Design review: a helical minibinder against RimI

The binder covers a two-part surface of RimI, the bacterial acetylase of ribosomal protein S18. One part is a largely polar helical stretch with a neighbouring acidic, proline-bearing loop, and the other is a hydrophobic loop near the C-terminus. All structures and binding outcomes here are computed, with no affinity measurements behind them.

Target sequence: MEIILVNENEPYWDKLMAFSSKCSWNPGKNLATRMENGDFKDDKQIFAAIENDEIAGFCVFEEDGYIPPEYDYHPFINLVFVDESCRGKRVSEKLIEKALSYGKELGLTRVYLKSEHRGLYEKYGFKKIADFKPIVGLADQIFEKTL

Starting binder, 94 residues: SDDDEDDFELGSNIFKILNNLEKKLDGDDPDEDEVFAVLGKLYLIFVKNPKLFLQYLYKFDKLIYKAFHKFKIDYETQENLEKTFQGAYEKAKQ

Modelled complex:
Amino acid sequence: MEIILVNENEPYWDKLMAFSSKCSWNPGKNLATRMENGDFKDDKQIFAAIENDEIAGFCVFEEDGYIPPEYDYHPFINLVFVDESCRGKRVSEKLIEKALSYGKELGLTRVYLKSEHRGLYEKYGFKKIADFKPIVGLADQIFEKTL
Amino acid sequence: SDDDEDDFELGSNIFKILNNLEKKLDGDDPDEDEVFAVLGKLYLIFVKNPKLFLQYLYKFDKLIYKAFHKFKIDYETQENLEKTFQGAYEKAKQ
Repeated sequence: MEIILVNENEPYWDKLMAFSSKCSWNPGKNLATRMENGDFKDDKQIFAAIENDEIAGFCVFEEDGYIPPEYDYHPFINLVFVDESCRGKRVSEKLIEKALSYGKELGLTRVYLKSEHRGLYEKYGFKKIADFKPIVGLADQIFEKTL
Repeated sequence: SDDDEDDFELGSNIFKILNNLEKKLDGDDPDEDEVFAVLGKLYLIFVKNPKLFLQYLYKFDKLIYKAFHKFKIDYETQENLEKTFQGAYEKAKQ
């Protein structure tokens, strides 16, 4: 299994857009919508996990964490998704590791994510730093990783 | 399938609406009535399209937050809108 950077005009762009457009996880469909609408031209990076030339999962590295501006946490790893058939292969760990390495190469010292999961991102070296209560939706957790 | 394709097209239109709304909220002088009219139209679409509501939940929530703070919406009005939006979300999760 390999983690790749996915950019417009590259071989996996269309395949990833098709995969995410039918994502079983409704927020994951945002990837396809954003790809079609040119939302990845600046300061955002898509990562995809590839297994036997098939998409096994994806995530997005970007500034926006969909949180109030006064929190001042950025950048985020968003839209972390693993295909149901690929569970148990440590796909999310590999996606996160690649995204963290990418942030380190950019000279960043901290990376964030939001998740309802308990115990998962702690194993990847993240630390919970806050609770987040949206106006609409489920209460969430903000995690920080020092690079 | 036709259902998935129809949802994707409607979803792409919602994406554009949300981006335009955020641009207005980040601008110098947004019109409160226009912003809340757009939020109301989105709410009605989301009630009829729960999968799209779940898809755009985080962005919708962010824009509500921005509107409340930009226009200094009173707490009673905030609370009533929160109950309305949360009720629709709870239905969409089912």

Binder helix 1 lies along the target's helical stretch, helix 4 meets the target's Pro134–Leu138 loop, and helix 3 spans both. Every substitution is in the binder. Each variant is compared with the reference, the best design so far, and its substitutions carry forward only if it becomes the new reference.

1. L54Y/D61Y/K62E is predicted to weaken binding greatly, and no reliable pose emerges. In the reference, binder Leu54 packs on target Asn26, Asp61 hydrogen-bonds to the backbone of target Ile135 and Val136, and Lys62 forms a salt bridge with target Asp64. Lost backbone bonds and a new clash of negative charges are both plausible causes.

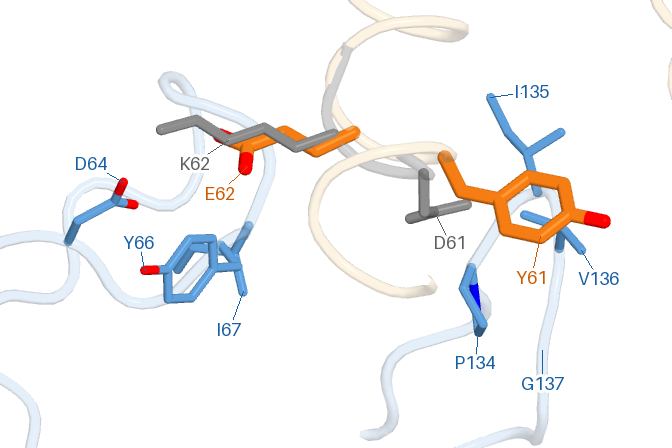
D61Y and K62E overlaid on the reference pose near target Asp64, Tyr66 and Pro134–Gly137, with old side chains gray, new ones orange and target residues blue. Only one of the repeated predictions is pictured each time, with dashes for its possible hydrogen bonds; the description keeps to bonds found in a majority of the models.

2. L57F/I64V/F68N is expected to weaken binding sharply. The original side chains all cover the hydrophobic loop, Leu57 at target Val136, and Ile64 and Phe68 at target Ile135. The variant cannot be placed with confidence, but smaller or polar neighbours may leave that isoleucine poorly buried.

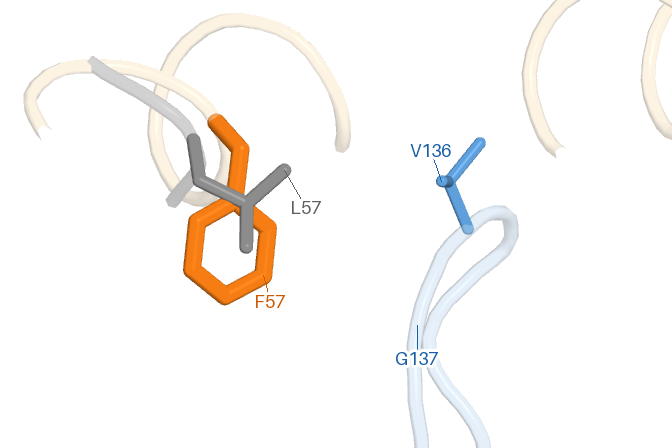
L57F beside target Val136 and Gly137.

3. With I64T/Q86H/Y89F, predicted binding is much weaker. Binder Thr64 and Phe89 keep their predecessors' loop contacts, while His86 loses the glutamine's hydrogen bond to the target Gly137 backbone. Elsewhere, binder Ser12 switches from target Asn37 to Glu36, Gln55 loses its backbone bond with target Asn30, and Phe53 gains packing on target Val136. The lost bonds or the polar threonine beside target Ile135 could be responsible.

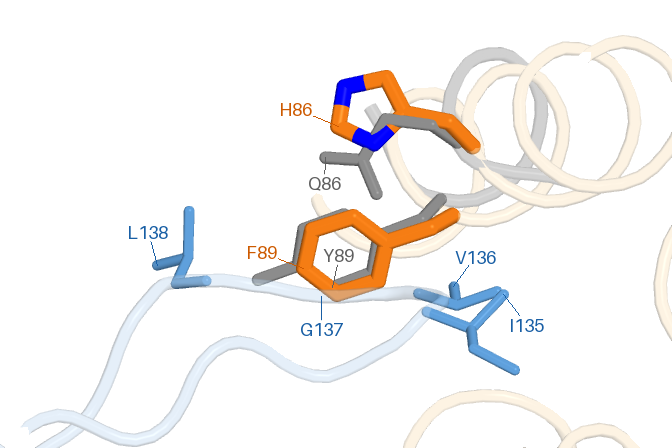
Y89F and Q86H with target Ile135–Leu138.

4. F53Y/Y65T/E82D is predicted to weaken binding severely, leaving the complex uncertain. Binder Tyr65 normally packs between target Pro68 and Ile135 and hydrogen-bonds to target Glu70, a span threonine probably cannot cover. Shortening binder Glu82 may also uncover Ile135, whereas Phe53 only grazes target Val136 to begin with.

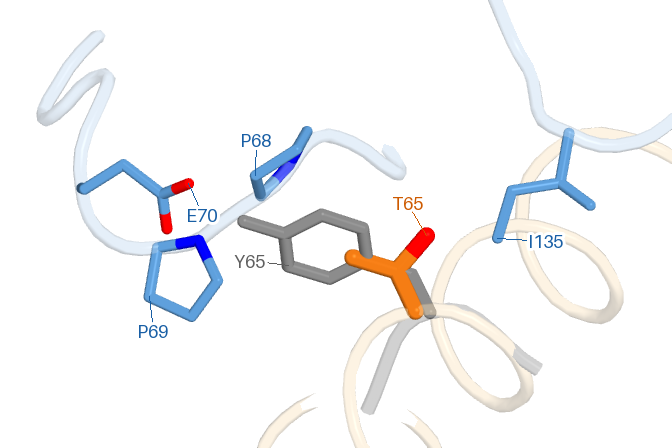
Y65T overlaid on the reference pose near target Pro68–Glu70 and Ile135.

5. F8A/F15L/Y89W brings a large predicted loss of binding and no dependable pose. Binder Phe8 rests on target Ser21, Ala32, Thr33 and Glu36, and Phe15 on target Thr33, Arg34, Asn37 and Asp39. Flat rings suit the carbon portions of such side chains, so removing both may loosen helix 1. The effect of enlarging binder Tyr89 at the hydrophobic loop cannot be separated from this.

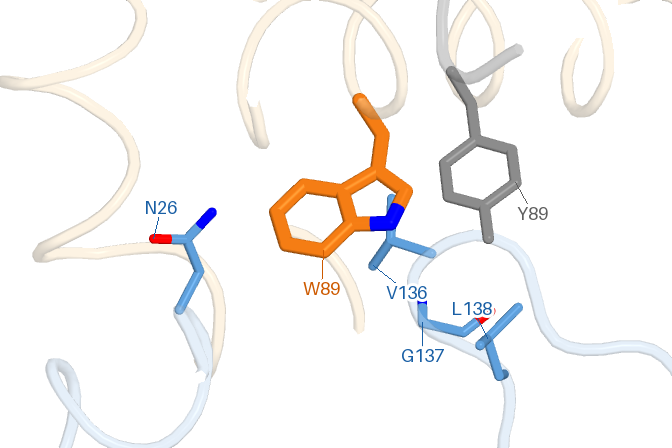
Y89W with target Asn26 and Val136–Leu138.

6. S12L/L57F/Q86F is also expected to weaken binding greatly, and the model finds no convincing placement. Leucine and phenylalanine side chains cannot make the hydrogen bonds from binder Ser12 to target Asn37 and from Gln86 to the target Gly137 backbone. That may explain the loss, although L57F again changes the packing at target Val136.

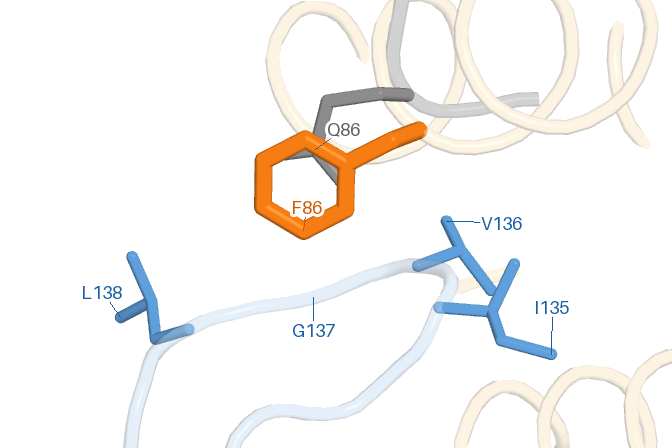
Q86F overlaid on the reference pose near target Ile135–Leu138.

7. K51D/Y65H/Y89F leaves predicted binding about unchanged, and the reference stays. Binder His65 still hydrogen-bonds to target Glu70 and packs on Pro68 and Ile135, suggesting that another polar ring can serve here. Binder Phe89 keeps its loop contacts, Asp51 makes little contact with target Asn26, and Phe8 loses most of its packing. Since Y89F is tolerated here, I64T and Q86H become the likelier causes in variant 3.

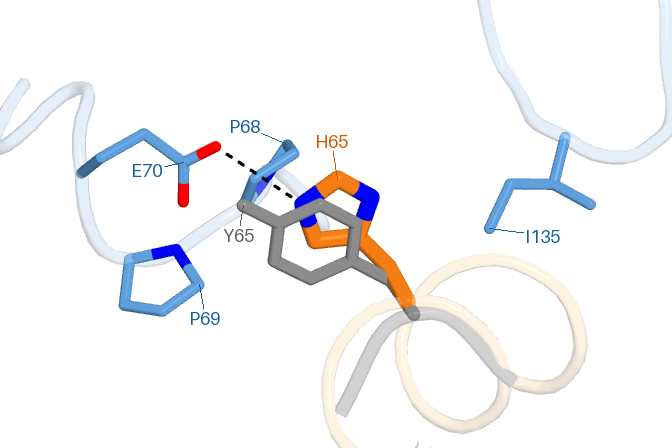
Y65H with target Pro68–Glu70 and Ile135.

8. K51N/D61S/Y65H is predicted to weaken binding substantially. Binder Asn51 still packs on target Asn26, and His65 behaves as in variant 7. Binder Ser61 retains the backbone hydrogen bonds but loses packing on target Pro134 and Ile135. D61S is the main suspect, which would mean that aspartate's shape or charge matters along with its hydrogen bonds.

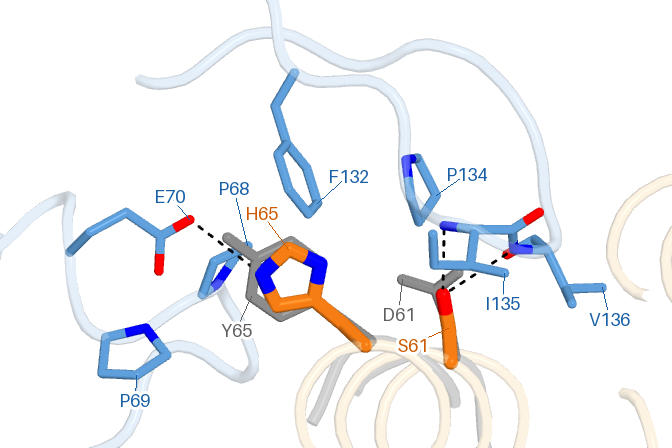
Y65H and D61S with target Pro68–Glu70, Phe132 and Pro134–Val136.

9. For Q55N/Y56E/Y89F, computed binding weakens markedly and the pose is unresolved. Binder Gln55 packs on target Asn26 and Lys29 and hydrogen-bonds to Asn30 and Thr33. Asparagine, one carbon shorter, may not reach these partners. Binder Tyr56 has little target contact, though a charge there could disturb the binder's own packing.

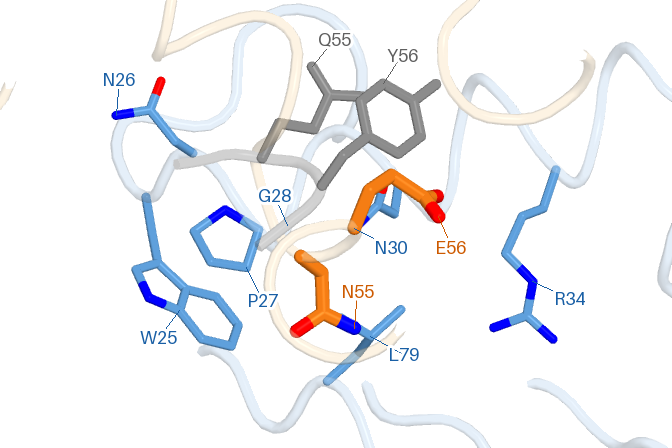
Q55N and Y56E overlaid on the reference pose near target Trp25–Gly28, Asn30 and Arg34.

10. D61Y/Y65V/E82S is expected to weaken binding heavily, with no trustworthy pose. All the replaced residues pack on target Ile135. The substitutions also remove the carboxylate that binds the loop backbone and the hydroxyl that binds target Glu70, so the damage may be shared.

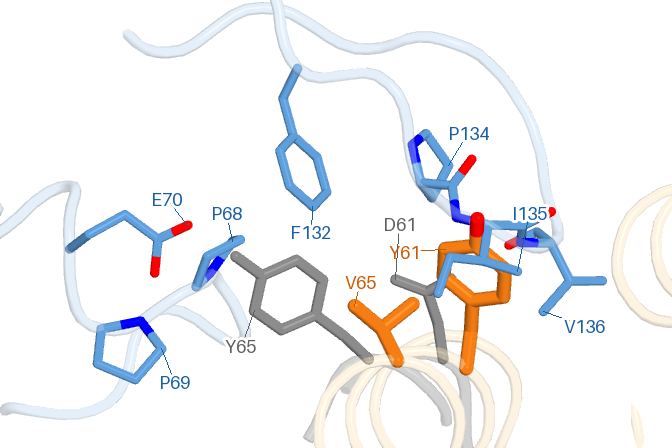
D61Y and Y65V overlaid on the reference pose near target Pro68–Glu70 and Pro134–Val136.

11. Under F15Y/E82W/Q86F, predicted binding falls steeply and the binder's position is uncertain. A hydroxyl is added to the ring lying on target Thr33 and Arg34, while large aromatics replace flexible side chains at target Ile135 and Gly137. Crowding and the loss of binder Gln86's hydrogen bond are possible causes.

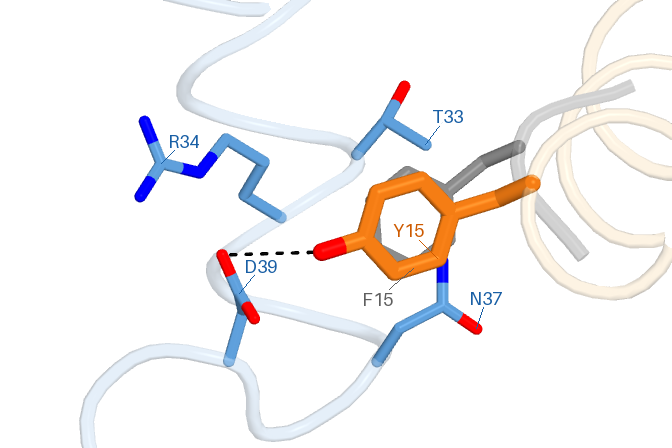
F15Y with target Thr33, Arg34, Asn37 and Asp39.

12. K51N/L57W/Y75E is predicted to strengthen binding and becomes the reference. Where binder Leu57 packed on target Val136, Trp57 reaches Pro134, Gly137 and Leu138. Binder Phe53 now packs on Val136 and Tyr58 hydrogen-bonds to target Asn30, while Tyr89 gives up Leu138. Binder Asn51 only brushes target Asn26, and position 75 has no steady contact before or after. The broad indole covering more of the loop is the likeliest explanation, though it is not tested alone.

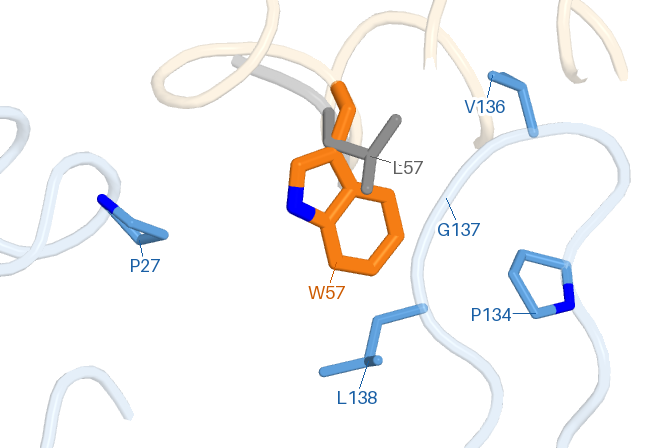
L57W with target Pro27, Pro134 and Val136–Leu138.

13. F8I/K16F/D61S is predicted to weaken binding greatly against the new reference, and yields no reliable complex. Binder Lys16 is peripheral, near target Asn37, but Phe8 covers target Ala32, Thr33 and Glu36. Losing that ring may compound the poorer loop packing that Ser61 shows in variant 8.

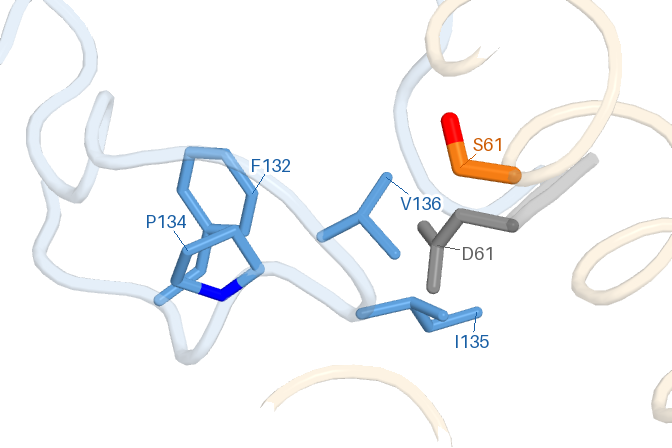
D61S with target Phe132 and Pro134–Val136.

14. A large predicted weakening follows D61M/F85W/Y89H, with no settled pose. Methionine cannot reproduce binder Asp61's hydrogen bonds to the loop backbone. Binder Phe85 and Tyr89 both pack on target Val136, and a larger ring at one and a more polar ring at the other may spoil that fit.

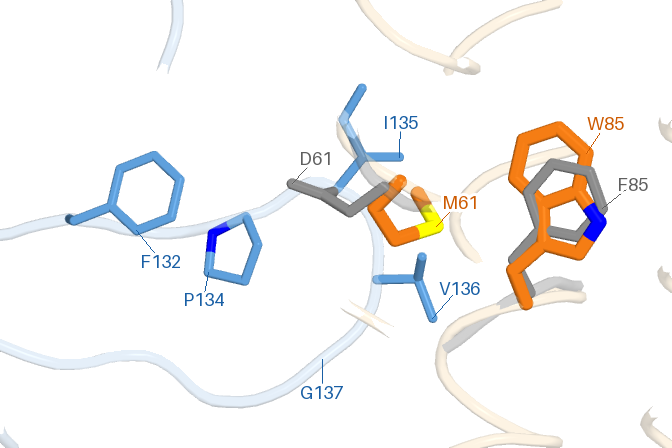
D61M and F85W overlaid on the reference pose near target Phe132 and Pro134–Gly137.

15. N51R/L54F/D61Y is expected to weaken binding sharply, and the model cannot place the binder reliably. Positions 51 and 54 gain bulk beside target Asn26. Suspicion falls mainly on the loss of binder Asp61 from the loop backbone, since D61Y also accompanies large losses in variants 1 and 10.

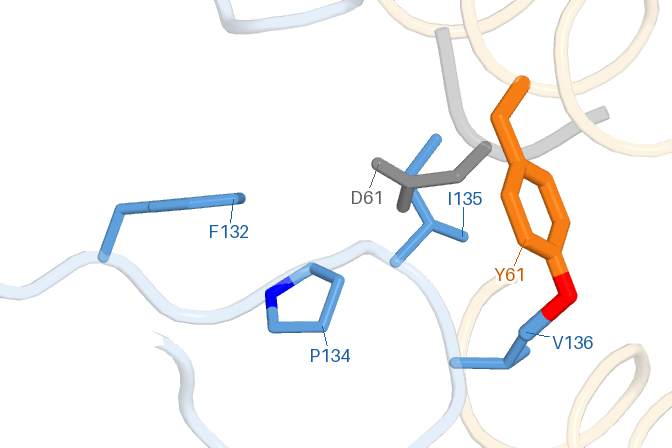
D61Y with target Phe132 and Pro134–Val136.

16. S12N/Y56F/K93R is predicted to strengthen binding and becomes the reference. Binder Asn12 preserves the hydrogen bond to target Asn37, and Phe56, like the tyrosine, only skims target Asn30 and Thr33. Binder Arg93 packs on target Leu138, where lysine had no steady contact. Its long side chain may extend coverage of the loop, but no substitution is isolated.

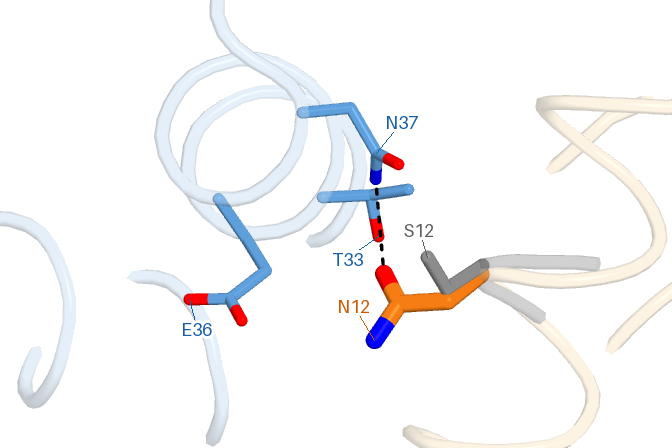
S12N with target Thr33, Glu36 and Asn37.

17. D4E/L54I/D61P weakens predicted binding by a wide margin. Binder Glu4 loses the aspartate's salt bridge to target Lys22, while Ile54 keeps target Asn26 and adds Pro27. Binder Pro61 touches only target Pro134, forfeiting the backbone hydrogen bonds and perhaps distorting helix 3. Binder Tyr65 trades its bond to target Glu70 for one to the Ile135 backbone, Trp57 leaves target Leu138, and Phe8 leaves target Thr33. Proline seems the likeliest source of this rearrangement.

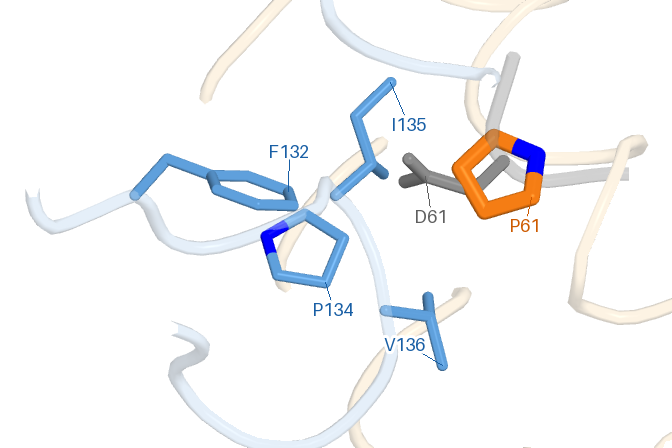
D61P with target Phe132 and Pro134–Val136.

18. F8V/N51L/Q55P is predicted to weaken binding severely, and no credible pose results. Valine offers less surface than binder Phe8, and proline removes Gln55's side-chain bonds to target Asn30 and Thr33 while probably straining the helix. Either seems more consequential than replacing the marginal binder Asn51.

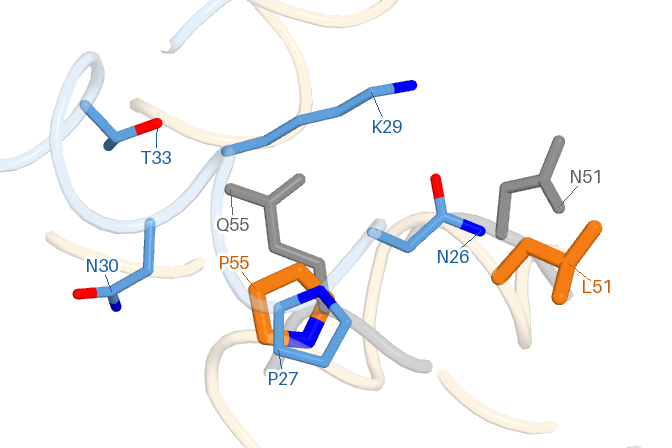
Q55P and N51L with target Asn26, Pro27, Lys29, Asn30 and Thr33.

The best design is variant 16, which carries S12N/K51N/Y56F/L57W/Y75E/K93R. It is predicted to bind far more strongly than the starting design, with a confidently modelled interface.

Final sequence: SDDDEDDFELGNNIFKILNNLEKKLDGDDPDEDEVFAVLGKLYLIFVKNPNLFLQFWYKFDKLIYKAFHKFKIDEETQENLEKTFQGAYEKARQ

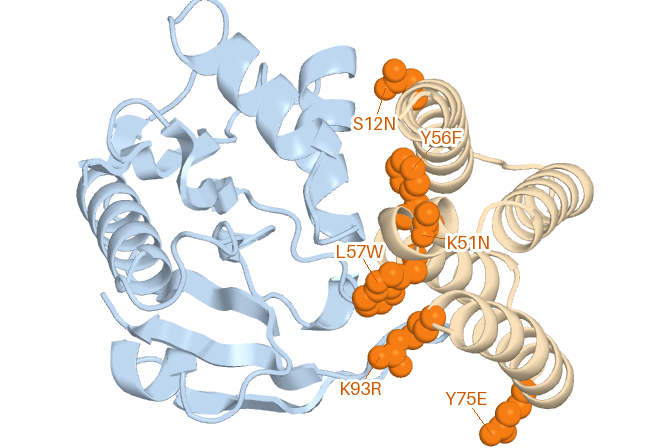
The final complex, with the target pale blue, the binder pale orange and side chains that differ from the start as orange spheres.

The predictions favor a binder that both hydrogen-bonds to the target's Pro134–Leu138 backbone and covers that loop's side chains. Binder Asp61 and Gln86 supply the bonds, and every variant replacing either has much weaker predicted binding. Around them, the favored design places Ile64, Phe68 and Glu82 on target Ile135, aromatic rings at 53, 85 and 89 on Val136, Trp57 across the loop and Arg93 on Leu138.

On the polar surface, the predictions favor binder Gln55 at target Asn30 and Thr33, Leu54 at Asn26, phenylalanines at 8 and 15, and a small hydrogen-bonding residue at 12 facing target Asn37. Binder position 65 suits a polar ring that reaches target Glu70, while Lys62 and Asp4 complement target Asp64 and Lys22. Position 51 appears permissive.

The changes to avoid are proline in helix 3, hydrophobic replacements for the hydrogen-bonding residues, smaller side chains around target Ile135, and a negative charge facing target Asp64. Because substitutions are only tested in groups, these position-by-position preferences remain inferences.